Mutating a minibinder against holo-[acyl-carrier-protein] synthase

Target, holo-[acyl-carrier-protein] synthase from an Actinomycetes bacterium: MSQLPGVGIDLLEISRLEVALKRRPGLKLRLFDPGEIEFCERSRRPARQLATRFCAKEATIKALGLRSANMRDIVVCGGGMEPPRILLKGHAARVARDNGVSVSISLTHERGMAAAVAVTTRP

Starting binder: DDEEREELMAEVLEKLGEIMDDDPEEAEFLARILFRWVGAEIEDEENEEEVIKVLKEFLEILDD

All structures and binding effects here are computed, and only experiments could confirm them.

1. Problem: Binder F29 rests against target L12, R16, L17, A20 and F54, R36 salt-bridges target E58, and A40 touches target S68 and A69. What do F29A, R36E and A40F do? Solution: Predicted binding is weaker, with no reliable placement of the binder. Losing the ring and facing E58 with another acid are plausible causes. The start remains the running best.

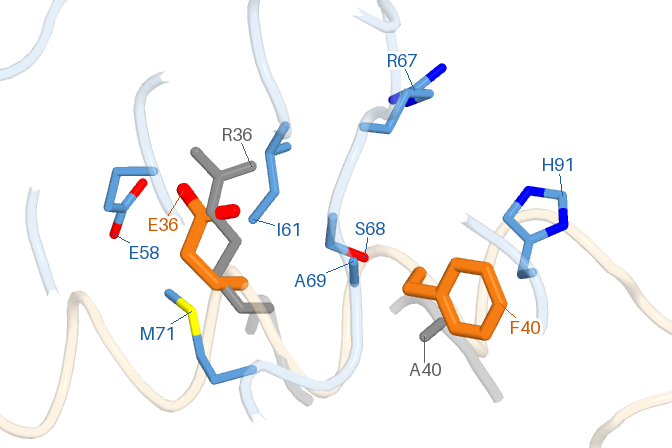
R36E and A40F near target E58, I61 and S68, with old side chains gray, new ones orange and target residues blue. The close-ups each come from a single predicted structure, whose polar contacts are dashed; a bond that most other predictions lack is treated as absent in the text.

2. Problem: Binder W37 leans on target R30. How does W37N fare? Solution: It is expected to help and becomes the running best. N37 touches target M71 and hydrogen-bonds to its backbone, while binder R32 and E43 gain salt bridges to target E58 and R67. A smaller polar residue probably suits the backbone exposed here.

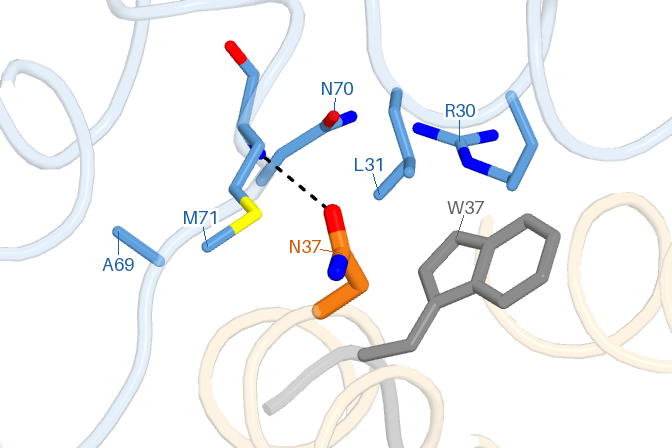
W37N beside target R30 and M71.

3. Problem: Binder E26 salt-bridges target R23 and R24, I61 touches target R24, G26, L27 and R30, and D64 meets target R24 through G26. What follows from E26L, I61V and D64E? Solution: Predicted binding is stronger, and all three are kept. L26 lies against target A20 and R23, and binder L30 reaches target L27. V61 loses R30, while E64 keeps the old contacts. Added nonpolar packing may outweigh the lost salt bridges.

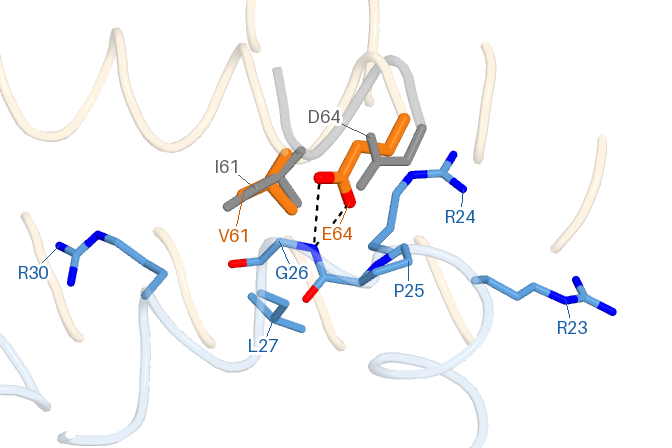
I61V and D64E around target R24, G26 and L27.

4. Problem: Binder L26 touches target A20 and R23, while N37 and L62 hydrogen-bond to target M71 and R24. What about L26Y, N37L and L62E? Solution: They are predicted to diminish binding. Y26 adds target V19 and a bond to R24, but L37 trades M71 for target R30, and E62 makes no lasting contact. The lost hydrogen bonds may cost more than tyrosine supplies.

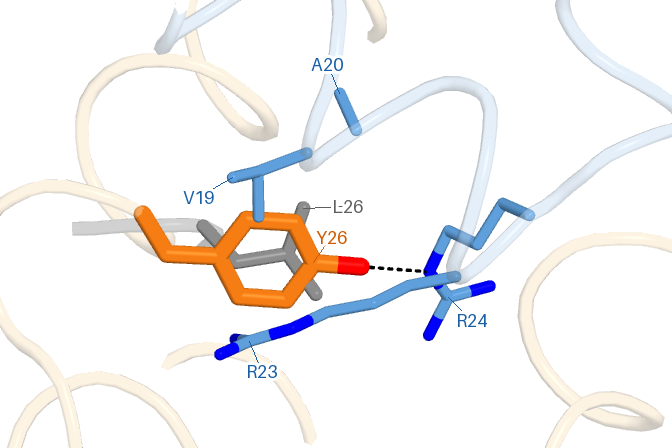
L26Y beside target V19, A20, R23 and R24.

5. Problem: Binder F29 covers the target's L17 and F54 patch, R32 sits near target R16, and V54 grazes target R30. How do F29E, R32Y and V54D compare? Solution: Predicted binding is much weaker, and no dependable complex emerges. Putting a charge on a largely nonpolar patch is a likely cause, though no mutation is isolated.

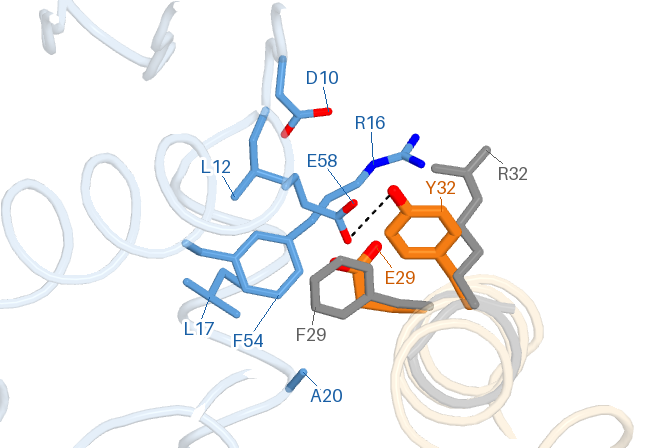
F29E and R32Y near target R16, L17, F54 and E58.

6. Problem: Binder L30 touches target L27, R36 pairs with target E58, and A40 meets target R67 and S68. What happens with L30Y, R36E and A40N? Solution: The set is expected to hurt. Y30 bonds to the backbone of target A20, but N40 only brushes R67 and binder N37 loses its hydrogen bond. E36 lies close to E58, suggesting repulsion.

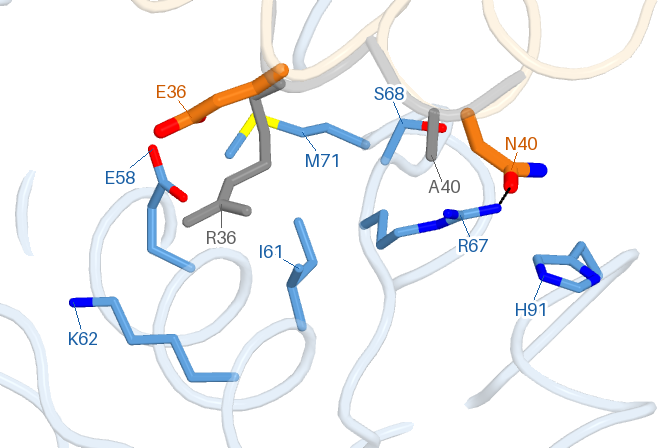
R36E and A40N near target E58, R67 and S68.

7. Problem: Binder N37 bonds to target M71, and the V61 and L62 backbones bond to target R24. What do N37F, V61H and L62Y bring? Solution: They are predicted to diminish binding greatly. The binder's position is uncertain, so contacts cannot explain this, though three bulky rings may crowd the interface.

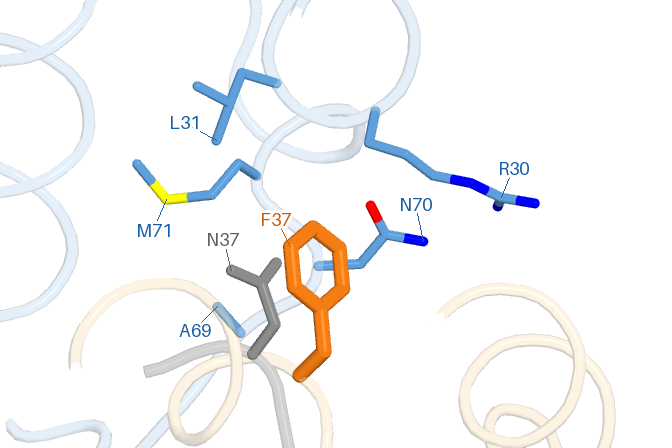
N37F among target R30, N70 and M71.

8. Problem: Binder F29 sits on the target's nonpolar patch, F35 skims target S68, and R36 engages target E58, I61, R67 and A69. How does a mutant with F29Y, F35L and R36P do? Solution: Its predicted binding is far weaker, without a credible docked arrangement. Proline lacks a backbone amide hydrogen and probably disrupts the second helix, which supplies most contacts.

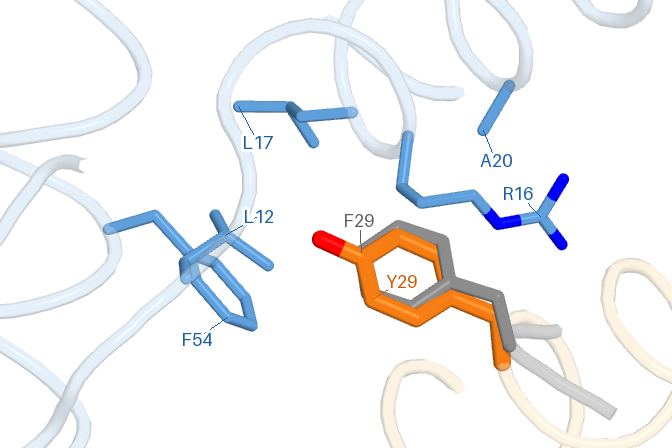
F29Y against target L12, L17 and F54.

9. Problem: Binder I19 grazes target R24, E28 salt-bridges target R16, and A40 contacts target R67 and S68. What is the effect of I19E, E28W and A40T? Solution: Together they are expected to hurt. E19 gains salt bridges to target R23 and R24, but neither W28 nor T40 holds a contact, and binder E25 loses its bond to R16. These losses apparently dominate.

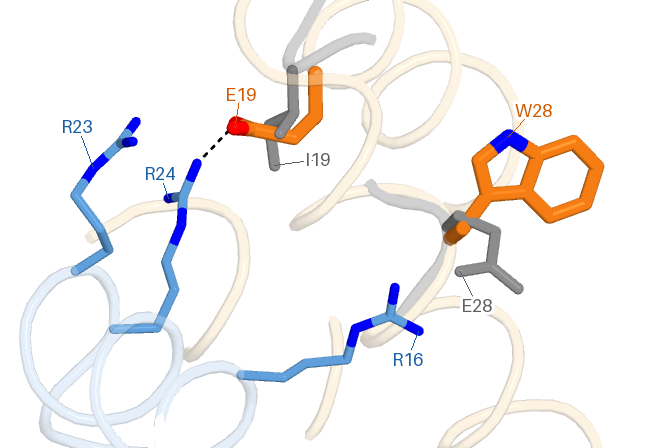
I19E and E28W near target R16, R23 and R24.

10. Problem: Binder D23 pairs with target R23, L30 rests on target L27, and V38 brushes target S68. Where do D23Q, L30F and V38Q lead? Solution: Predicted binding is much weaker, with no trustworthy geometry to explain why. Removing an acid and enlarging a packed leucine could both contribute.

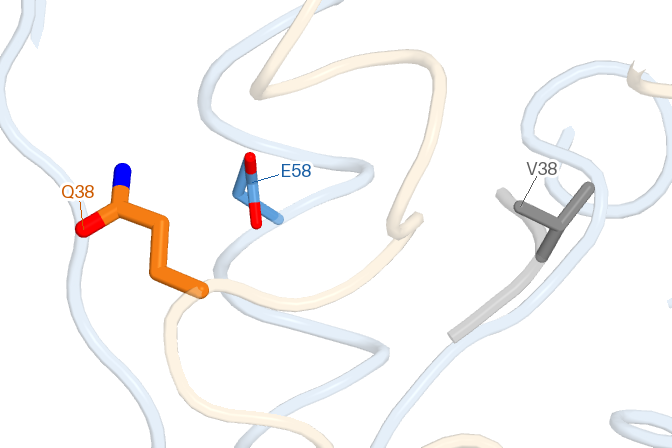
V38Q with target E58, the mutant overlaid on the earlier design's pose.

11. Problem: Binder G39 lightly meets target S68, V61 touches target R24, G26 and L27, and E64 bonds to the G26 backbone. What comes of G39D, V61E and E64P? Solution: They are expected to hurt badly, and the binder cannot be placed reliably. A charge beside L27 and a rigid proline may spoil the fit of the binder's C-terminal end.

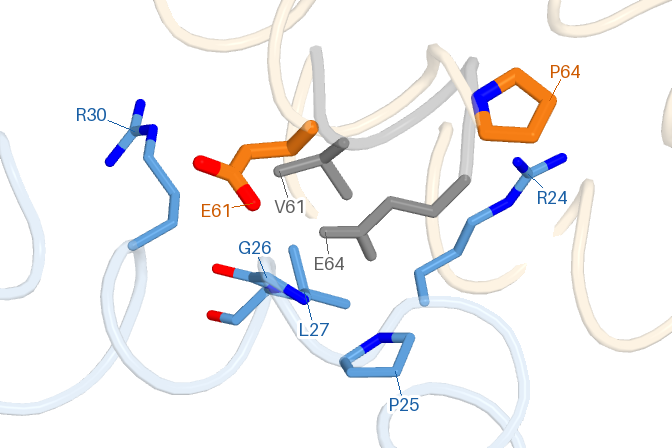
V61E and E64P beside target R24, G26 and L27.

12. Problem: Binder F29 contacts target L12, R16, L17, A20 and F54. What does F29M do alone? Solution: It is predicted to diminish binding, so mutant 3 remains the running best. M29 keeps L12, L17 and F54 but loses R16 and A20. The flexible chain probably covers this patch less fully than the ring.

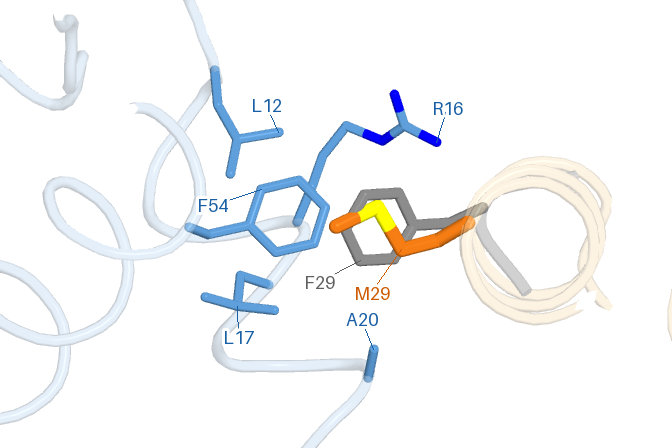
F29M amid target L12, R16, L17, A20 and F54.

13. Problem: Binder R32 lies near target R16, R36 salt-bridges target E58, and F58 has no stable target contact. What about R32Y, R36Q and F58W? Solution: This combination is predicted to boost binding and becomes the running best. Y32 hydrogen-bonds to E58, Q36 bonds to the backbones of target R67 and A69, and W58 reaches target L27 and R30. Binder D44 also pairs with target R94. Less repulsion from R16 and broader packing may both contribute.

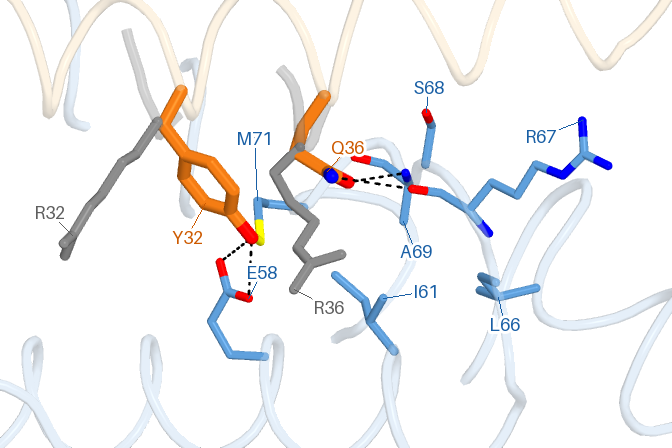
R36Q and R32Y near target E58, R67 and A69.

14. Problem: Binder F29 touches target R16, L17, A20 and F54, A40 lies along target S68 through N70, and E57 salt-bridges target R30. How do F29M, A40S and E57L fare? Solution: Predicted binding is weaker. M29 exchanges A20 for target L12, S40 bonds to S68 through its backbone but loses N70, and L57 still touches R30. The missing ring and salt bridge are likely costs.

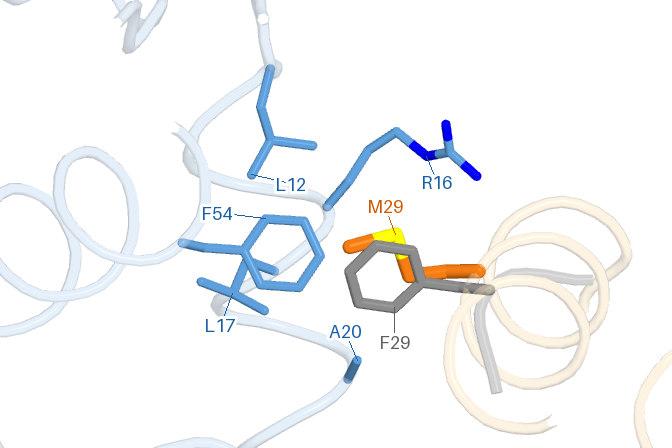
F29M near target L12, A20 and F54.

15. Problem: Binder L26 contacts target A20 and R23, F29 covers the neighboring patch, and the L62 backbone bonds to target R24. What results from L26A, F29H and L62A? Solution: They are predicted to diminish binding sharply, leaving the bound arrangement unresolved. Losing so much hydrophobic surface is a plausible reason.

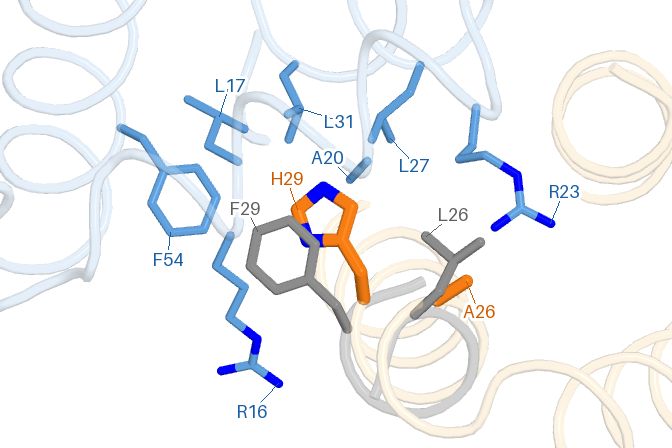
F29H and L26A near target L17, A20 and R23, overlaid on the earlier design's pose.

16. Problem: Binder F29 touches target R16, L17, A20 and F54, Q36 bonds to target R67 and A69, and N37 now only grazes target R30 and A69 through M71. What do F29M, Q36M and N37H do? Solution: Predicted binding is stronger, and all three are kept. M36 nestles against target I61, R67 and S68, H37 hydrogen-bonds to target N70, and binder A40 and E43 gain bonds to S68. M29 retains only R16 and L17. Since F29M alone is expected to hurt in an earlier design, the other two mutations probably compensate.

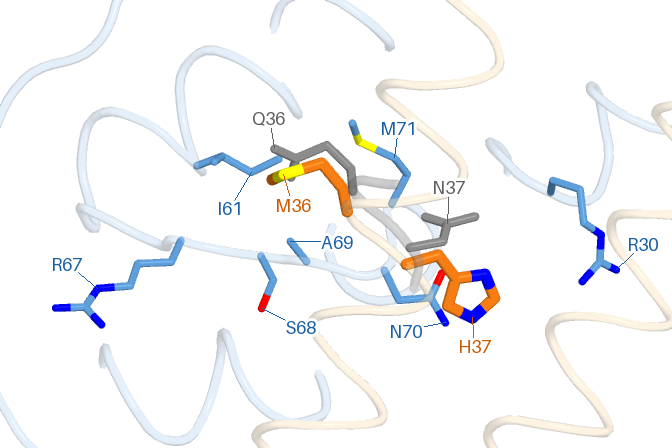
Q36M and N37H beside target I61, R67, S68 and N70.

Mutant 16 is the best overall, with far stronger predicted binding than the start: DDEEREELMAEVLEKLGEIMDDDPELAEMLAYILFMHVGAEIEDEENEEEVIKVLKEWLEVLDE

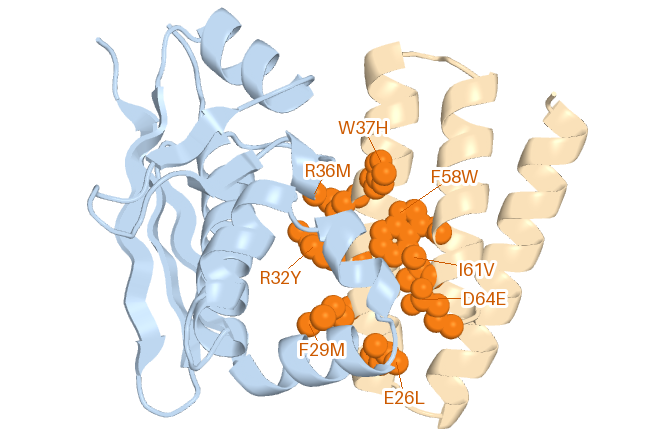
The final complex, with the target pale blue, the binder pale orange and side chains that differ from the start as orange spheres.

The predictions favor a binder whose second and third helices offer hydrophobic side chains: L26, L30, I33, W58 and V61, plus phenylalanine or methionine at 29, with phenylalanine preferred in the only isolated comparison. Along the target's stretch from E58 to M71, they favor binder Y32, an uncharged glutamine or methionine at 36, a hydrogen-bonding asparagine or histidine at 37, and a small alanine at 40. Around the edge, binder acids D22 and D23 pair with target R23, D44 with target R94, and E57 with target R30, while the backbone at binder 61 and 62 holds target R24.

The predictions disfavor small or polar residues at binder 29, aromatics at 30, acids at 36 or 61, and proline within the second helix. Most of these preferences are inferred from mutations made together, so individual contributions remain uncertain.